Side-chain requirements of a nanobody directed at a bacterial FMN reductase-like domain

A protein surface that mixes charged and nonpolar groups poses a chemical dilemma: a binder gains by covering the nonpolar parts, but pays for each charge it removes from water without supplying a partner. The site examined here, on an NADPH-dependent FMN reductase-like domain-containing protein from Lactobacillales, was of this kind, with a helical face beside strands and loops rich in acidic residues. All structures and binding effects described below were predicted by computation, and none was measured in the laboratory.

Target sequence: MKLVGIVGSNSNHSYNRMLLQYIQTRYADRFELELLEIKDVPMFNVSQDQSNHPTLLYLNQAIKEADGVVIATPEHLYTIPTALKSTLEWLSYRLRPFLNKPVYVIGASYQDQGTSTAQLHLRQIMQAPGLNAYVLPGNEFLLGLAQEKFDQKGELIDAKSIELLDQGLAKFLRFVQIIKAIEVDEGRLAAILEEVEDPSAGDE

Starting nanobody sequence: EVQLVESGGGQVETGGSLRLSCQASGSPISRYSIAWFRQRPGKEREFVATIGQNGSFLTYGSSVKGRFTISRDNAKSTVYLQMNSLKPEDTAVYYCYAMNYEGTSWGQGTQVTVSS

Folding the sequences together gives this model.
């Protein structure tokens, strides 16, 4: 199984990058996780269509090839960072790799709320036209007081947080498989309907 | 900051092979995810292949999948693009692109010309 993890911050230092790095290492025997950076994504501007920007083309290809996406977001002023919002706006515009893509929203914060408000807003954003993602319902992962929960090597050490992360990721992997099964069934139905509409193909 | 130099381009007949190199200086290539892009005459820039920072995540554009192979040799600070079964449609300037949390960088590009 191939997953991508979007680091929802353009900062050089982020607990959300540390969280995704931890997942990448801990679950290396279960799935491949590639971390995607949004550092140099330009601000969204319809008057200057930059859908061919190399970072956007890379993000598009990586998300399209992935079976699912994990988005780790900080919280800036009760919502997701401007850089993440602009990235999602570009990816809703011409490229659209999130259509019908399984998504798991997580977050880490210095504050004790663990990015709860940003995650609620991100769930709404991912439903918008041009994104239309399948966001895993429930199974919130809210890593508050993150400065106390990573060791000096960047490993998550809070036992309760590790347990919740394991449970959420297990649910997400099942969710990815369910969505893949739905897509296969739709392909079979489309093929069957095409044969019915052309009786000569079926009666020969 | 990281500087990228592509090499290995040139002229080759249809069905032939070329190996492009992207060599990093100023910073080790191991710190970056690397992508190859190309720009065909009169066309927009298009994605060719990528290799993740850890070397485990490989993706290919649909027009090159099965014919092109990306690899990295961190000891030589180099990423390679092996191009087999070349077609005239593969004629383009090929660019190496490096990405990490600190930023992004381009190479200058190398011309590949496939004659019929």
């Amino acid at each position: 199984m191939k997953l991508v993890g979007i680091v929802g911050s353009n900062s050089n230092h982020s607990y959300n990058r540390m969280l995704l790095q931890y997942i990448q290492t801990r679950y290396a025997d279960r799935f491949e996780l590639e971390l995607l950076e949004i550092k140099d994504v330009p601000m969204f501007n319809v008057s200057q269509d930059q859908s061919n920007h190399p970072t956007l083309l890379y993000l598009n290809q990586a998300i399209k090839e992935a079976d699912g996406v994990v988005i780790a977001t900080p919280e800036h002023l009760y919502t997701i960072p401007t850089a993440l919002k602009s990235t999602l706006e570009w990816l809703s515009y011409r490229l659209r790799p999130f259509l019908n893509k399984p998504v798991y929203v997580i977050g880490a914060s210095y504050q004790d709320q663990g990015t709860s408000t940003a995650q609620l807003h991100l769930r709404q954003i991912m439903q918008a036209p041009g994104l239309n993602a399948y966001v895993l319902p429930g199974n919130e992962f809210l890593l508050g007081l993150a400065q106390e929960k990573f060791d000096q090597k960047g490993e998550l050490i809070d036992a309760k947080s590790i347990e919740l992360l394991d449970q959420g990721l297990a649910k997400f992997l099942r969710f990815v498989q369910i969505i893949k099964a739905i897509e296969v069934d739709e392909g079979r139905l489309a093929a069957i309907l095409e044969e019915v509409e052309d009786p000569s193909a079926g009666d020969e | 900051e990281v500087q990228l130099v592509e090499s290995g381009g040139g002229q080759v007949e249809t069905g032939g092979s070329l190996r492009l190199s992207c060599q990093a200086s100023g910073s080790p290539i191991s710190r970056y995810s690397i992508a190859w892009f190309r720009q065909r005459p009169g066309k927009e820039r298009e994605f060719v292949a990528t290799i993740g920072q850890n070397g485990s995540f490989l993706t290919y554009g649909s027009s090159v999948k099965g014919r092109f192979t990306i690899s990295r040799d961190n000891a030589k600070s180099t990423v390679y693009l092996q191009m087999n079964s070349l077609k005239p449609e593969d004629t383009a300037v090929y660019y190496c692109y490096a990405m990490n949390y600190e930023g992004t960088s381009w190479g200058q590009g190398t011309q590949v010309t496939v004659s019929s």

Residues were numbered sequentially along each chain, without an antibody numbering scheme. Each mutant was made from, and compared with, the best design so far, termed the reference. Mutations were confined to the nanobody's binding loops, CDR1 to CDR3, and its framework was left unchanged.

1. The first mutant carried leucine in place of Phe57 in CDR2. The phenylalanine had rested against target Lys2, Val4, Glu34 and Ala62, with a backbone hydrogen bond to Glu32. The mutation was predicted to weaken binding. Leucine kept the packing with Lys2, Val4 and Glu34 but lost Ala62 and the hydrogen bond, and nanobody Tyr60 lost its backbone bond to target Gln61. New hydrogen bonds elsewhere did not compensate. The aromatic ring probably spanned the space between strands and helix better than leucine could.

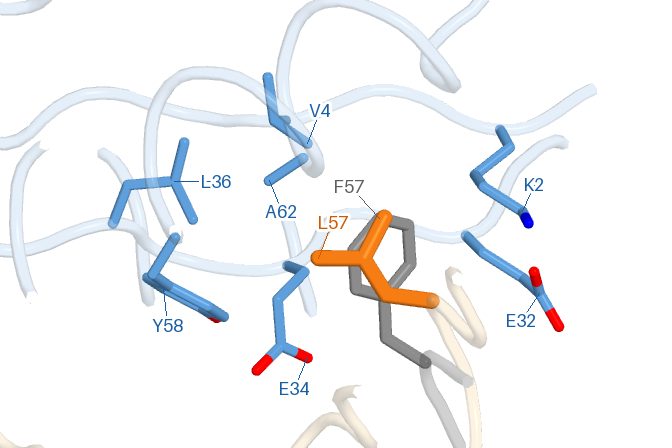
Leucine in place of Phe57 near target Lys2, Val4, Glu34 and Ala62, with the old side chain gray, the new one orange and target residues blue. The close-ups each come from a single predicted structure, whose polar contacts are dashed; the discussion ignores those that don't recur across predictions.

2. In CDR1, valine was introduced in place of Ser33, which had formed a hydrogen bond with target Glu34. This mutant was expected to be a weaker binder. Valine packed against target Tyr58 but had no hydroxyl to offer the carboxylate, suggesting that the polar partnership was worth more than the added nonpolar contact.

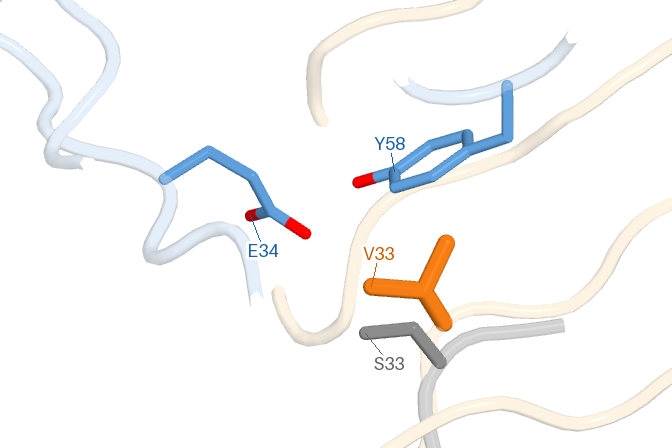
Valine in place of Ser33, with target Glu34 and Tyr58.

3. Glutamine in place of Gly52 in CDR2 was combined with leucine in place of Gly103 in CDR3. The former glycine had only grazed target Glu34, and the latter Lys39 and Asp40. Together the mutations were predicted to diminish binding greatly, and no reliable arrangement of the complex emerged. Either position may have lacked room for a side chain or needed glycine's backbone flexibility.

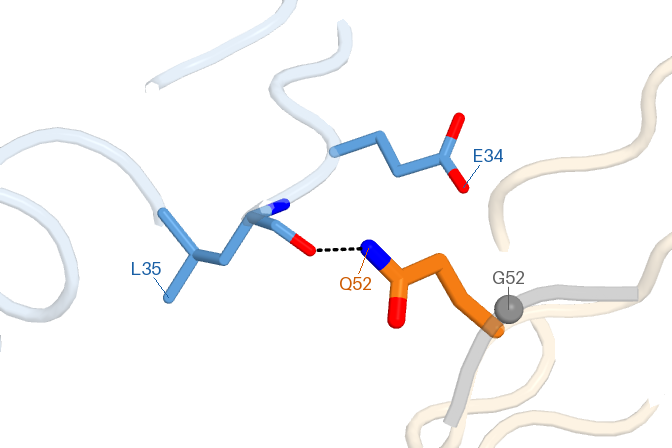
Glutamine in place of Gly52, with target Glu34 and Leu35.

4. The next mutant had asparagine in place of Thr59, a CDR2 residue lying against target Glu65, and lysine in place of Gly103, at the margin of Lys39 and Asp40. It was far inferior by the score, and its placement on the target was uncertain. Gly103 had also been replaced in the preceding mutant, which cast suspicion on that position without excluding a cost from losing the threonine.

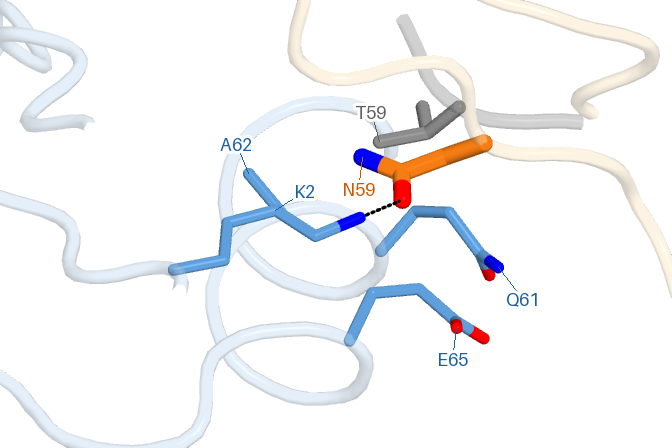
Asparagine in place of Thr59, with target Gln61, Ala62 and Glu65.

5. Lysine in place of Leu58 in CDR2 accompanied glutamate in place of Tyr101 in CDR3. The leucine had made marginal contact with target Lys2, whereas the tyrosine had packed against Asn12, Arg17 and Glu37. This pair was predicted to strengthen binding, and the mutant became the reference. Lys58 remained peripheral, while Glu101 lay against Arg17, close to the like charge of Glu37. Attraction to the arginine, or the lysine's positive charge near an acidic site, may have helped, but the contacts gave no clear explanation.

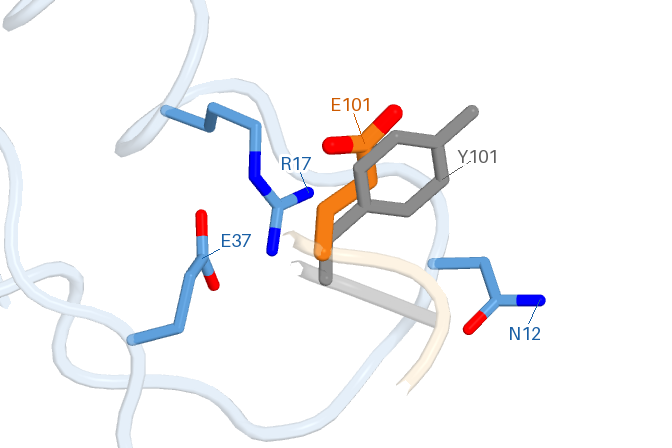
Glutamate in place of Tyr101, with target Asn12, Arg17 and Glu37.

6. Alanine was tested in place of Gly52, at the edge of target Glu34, along with tyrosine in place of Glu102, a CDR3 residue that had brushed Asn12 and Lys39. A much weaker binder was expected. Alanine now packed against Glu34 and tyrosine against Asn12, so closer contact had brought no benefit. Even a methyl group may have crowded position 52, consistent with the glutamine mutant, although removing a negative charge near Lys39 could also have contributed.

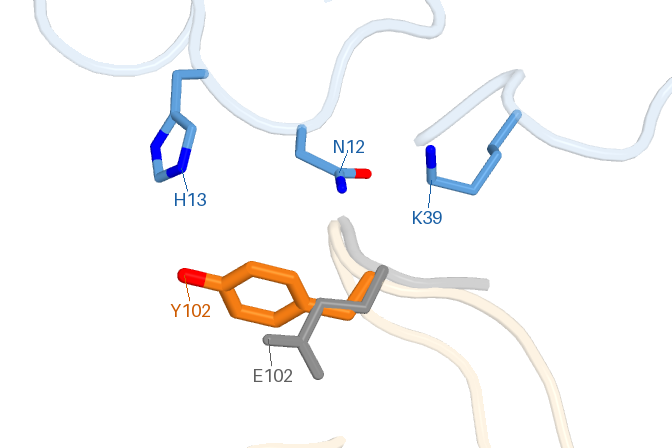
Tyrosine in place of Glu102, with target Asn12, His13 and Lys39.

7. This mutant placed lysine in place of Phe57 and aspartate in place of Glu101. The ring had covered the patch around target Val4 and Ala62, and the glutamate had adjoined Arg17 and Glu37. The combination was predicted to weaken binding severely, and the complex could not be modelled with confidence. Given the result with leucine, loss of the ring was the likelier cause, though the shorter acid at position 101 was not tested alone.

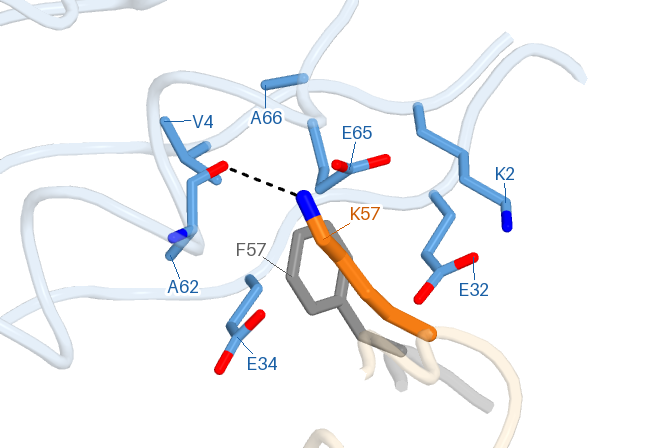
Lysine in place of Phe57, with target Lys2, Val4, Glu32, Glu34, Ala62 and Glu65.

8. Threonine was substituted in place of Ser56, a CDR2 residue hydrogen-bonded to target Glu32. Predicted binding was essentially unchanged, and the reference was retained. Threonine preserved the bond, and nanobody Lys58 gained a backbone hydrogen bond to target Lys2. The position apparently had room for an extra methyl group but little use for it.

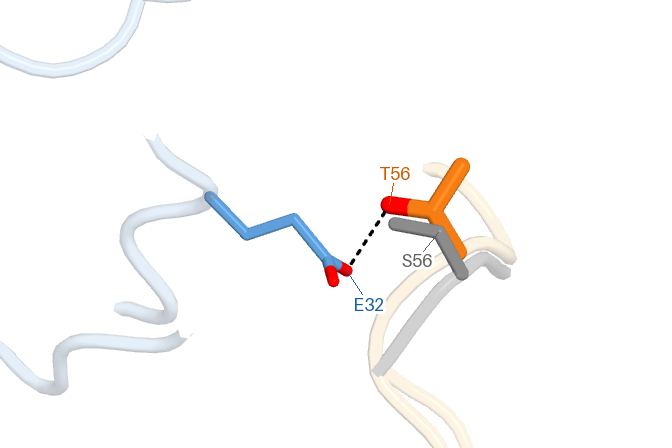
Threonine in place of Ser56, with target Glu32.

9. Aspartate in place of Ser56 was paired with glutamate in place of Asn100 in CDR3. The serine had bonded to target Glu32, and the asparagine had lain at the fringe of Glu37 and Lys39. By the score the mutant was greatly inferior, with no dependable bound orientation. Each mutation put a carboxylate near a target carboxylate, making repulsion at one or both positions a plausible cause.

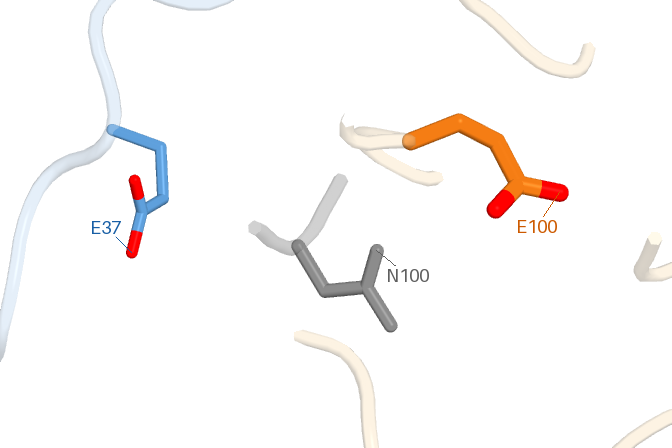
Glutamate in place of Asn100 near target Glu37, with the mutant superimposed on the reference.

10. Isoleucine was introduced in place of Met99, which had packed from CDR3 against target Tyr58. The mutation was predicted to boost binding and was carried into the new reference. Isoleucine kept Tyr58 and also reached Glu37. In addition, nanobody Glu101 formed a backbone hydrogen bond to target Lys39, and nanobody Arg45 bonded to the backbone of target Asn52. A branched side chain, less flexible than methionine, may have settled the loop more favorably against the surface.

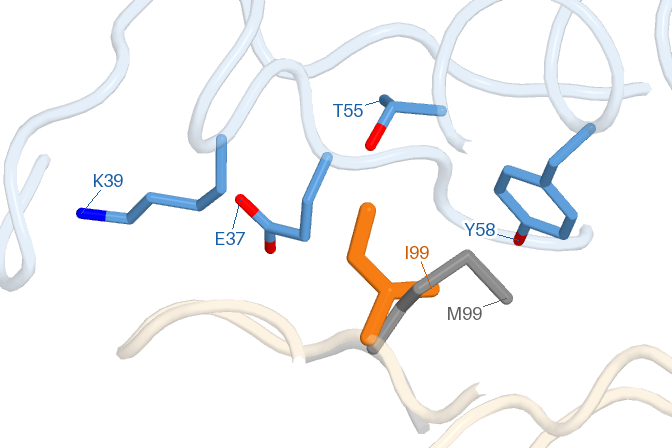
Isoleucine in place of Met99, with target Glu37, Lys39, Thr55 and Tyr58.

11. Lysine in place of Ser56, the partner of target Glu32, was combined with leucine in place of Ile99, which had touched Glu37 and Tyr58. The mutant was comparable to the reference by the score and was not adopted. Lysine scarcely reached Glu32, leucine packed against Thr55 and Tyr58, and the bond made by nanobody Arg45 disappeared. Unless opposing effects cancelled, either branched isomer could serve against Tyr58, and the serine's hydrogen bond was dispensable.

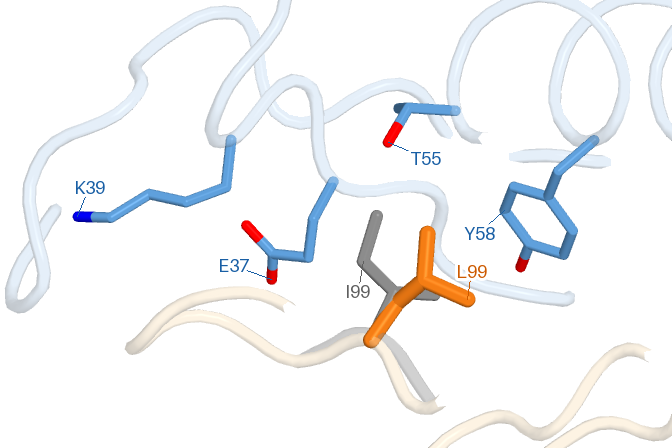
Leucine in place of Ile99, with target Glu37, Lys39, Thr55 and Tyr58.

12. Within CDR2, methionine was tested in place of Thr50 and arginine in place of Ser56. The threonine had packed against target Tyr58, and the serine had bonded to Glu32. The resulting nanobody was expected to be a stronger binder and became the reference. Met50 stayed on Tyr58, while Arg56 lay along Glu32 and hydrogen-bonded to the backbone of Ala28. Nanobody Phe57 and Thr59 gained, respectively, packing and a hydrogen bond with target Glu65, although the Arg45 bond was lost. Fuller coverage of the tyrosine, the arginine's reach, or both could have accounted for the gain.

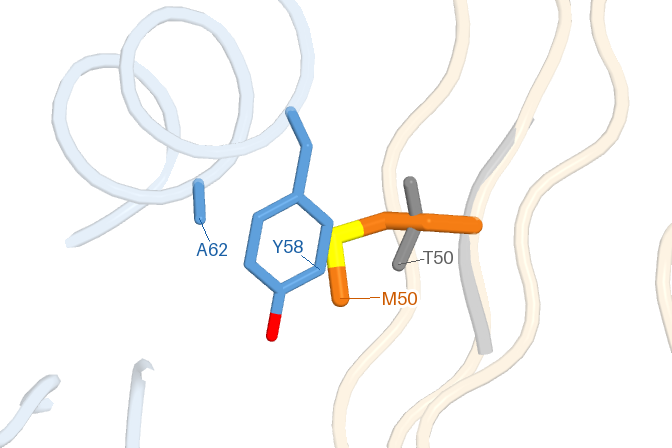
Methionine in place of Thr50, with target Tyr58 and Ala62.

13. Reversions put serine in place of Arg56, which had engaged target Ala28 and Glu32, and tyrosine in place of Glu101, which had contacted Arg17 and Lys39. Little change in binding was predicted, and the reference stood. Serine recovered its bond to Glu32, tyrosine again packed against Asn12, Arg17 and Glu37, and nanobody Ile99 reached target Thr55. This hinted that Met50 and Lys58 had mattered more than the mutations that accompanied them, although the reversions could have offset each other.

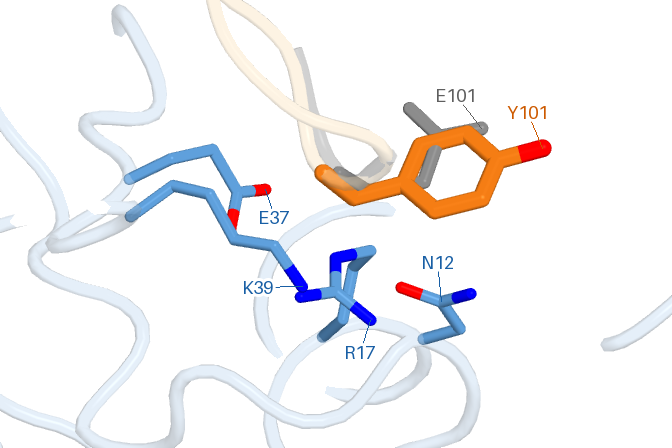
Tyrosine in place of Glu101, with target Asn12, Arg17, Glu37 and Lys39.

14. Histidine in place of Phe57 accompanied valine in place of Ile99. The phenylalanine had contacted target Val4, Glu32, Glu34, Ala62 and Glu65, and the isoleucine Glu37 and Tyr58. These mutations were predicted to diminish binding sharply. Histidine retained only Glu34 and valine only Tyr58, despite added contact between nanobody Thr104 and target Asp40. A smaller, polar ring probably covered the Val4 and Ala62 patch poorly, and the shorter valine may have compounded the loss.

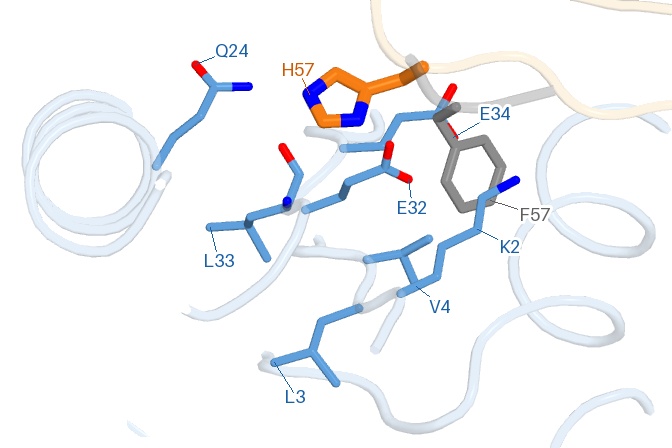
Histidine in place of Phe57, with target Lys2, Val4, Glu32 and Glu34.

15. Valine was placed at position 56 in place of arginine, the contact for target Ala28 and Glu32, with leucine in place of Tyr97. This CDR3 tyrosine had packed against target Pro54 and hydrogen-bonded to Thr55. The mutant was expected to bind about as well as the reference and was not kept. Valine lay against Glu32, leucine only skimmed Pro54, and the backbone bonds of nanobody Phe57 and Glu101 were lost. Thr104 gained a backbone bond to target Asp40, but the contacts did not readily explain why so much loss was tolerated.

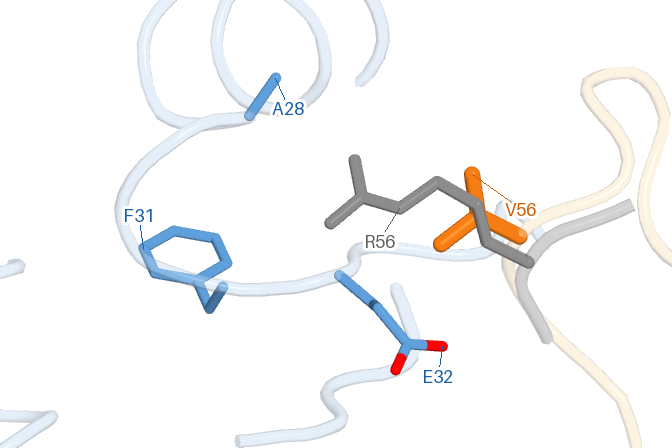
Valine in place of Arg56, with target Ala28, Phe31 and Glu32.

The best design overall was mutant 12, which differed from the start by Met50, Arg56, Lys58, Ile99 and Glu101. Its interface was modelled with confidence, and it was expected to be a much stronger binder than the starting nanobody.

Final nanobody sequence: EVQLVESGGGQVETGGSLRLSCQASGSPISRYSIAWFRQRPGKEREFVAMIGQNGRFKTYGSSVKGRFTISRDNAKSTVYLQMNSLKPEDTAVYYCYAINEEGTSWGQGTQVTVSS

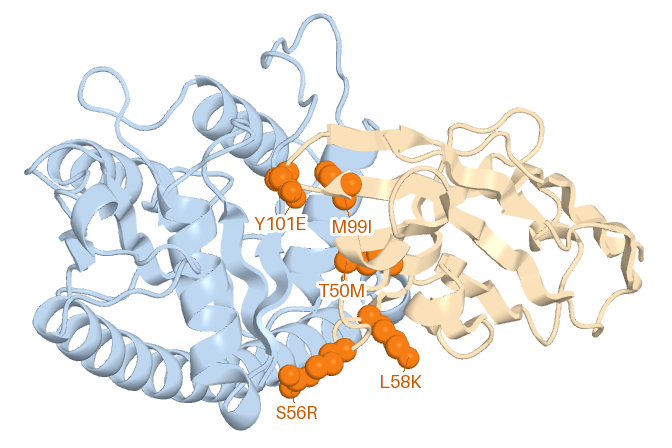
The final complex, with the target pale blue, the nanobody pale orange and side chains that differ from the start as orange spheres.

Taken together, the predictions favored nonpolar coverage of the target's helical face and adjoining strand, bordered by hydrogen-bond donors for its acids. Position 57 called for phenylalanine over target Val4 and Ala62, since every mutant that replaced it fared worse. Target Tyr58 was well served by methionine at position 50 and isoleucine, or possibly leucine, at 99. The hydroxyl of Ser33 suited target Glu34, while Thr59 and Thr104 bonded to Glu65 and Asp40. Framework Phe37, Phe47 and Trp106 covered the helix from target Pro54 to Gln61, though their importance was not tested. Lysine at 58 belonged to a favorable pair, and positions 56, 97 and 101 appeared more permissive.

The predictions argued against new acids at positions 56 and 100, beside target Glu32 and Glu37, and against replacing Gly52 or Gly103. These cautions rested on paired mutations and were therefore less certain than the preferences for Phe57 and Ser33.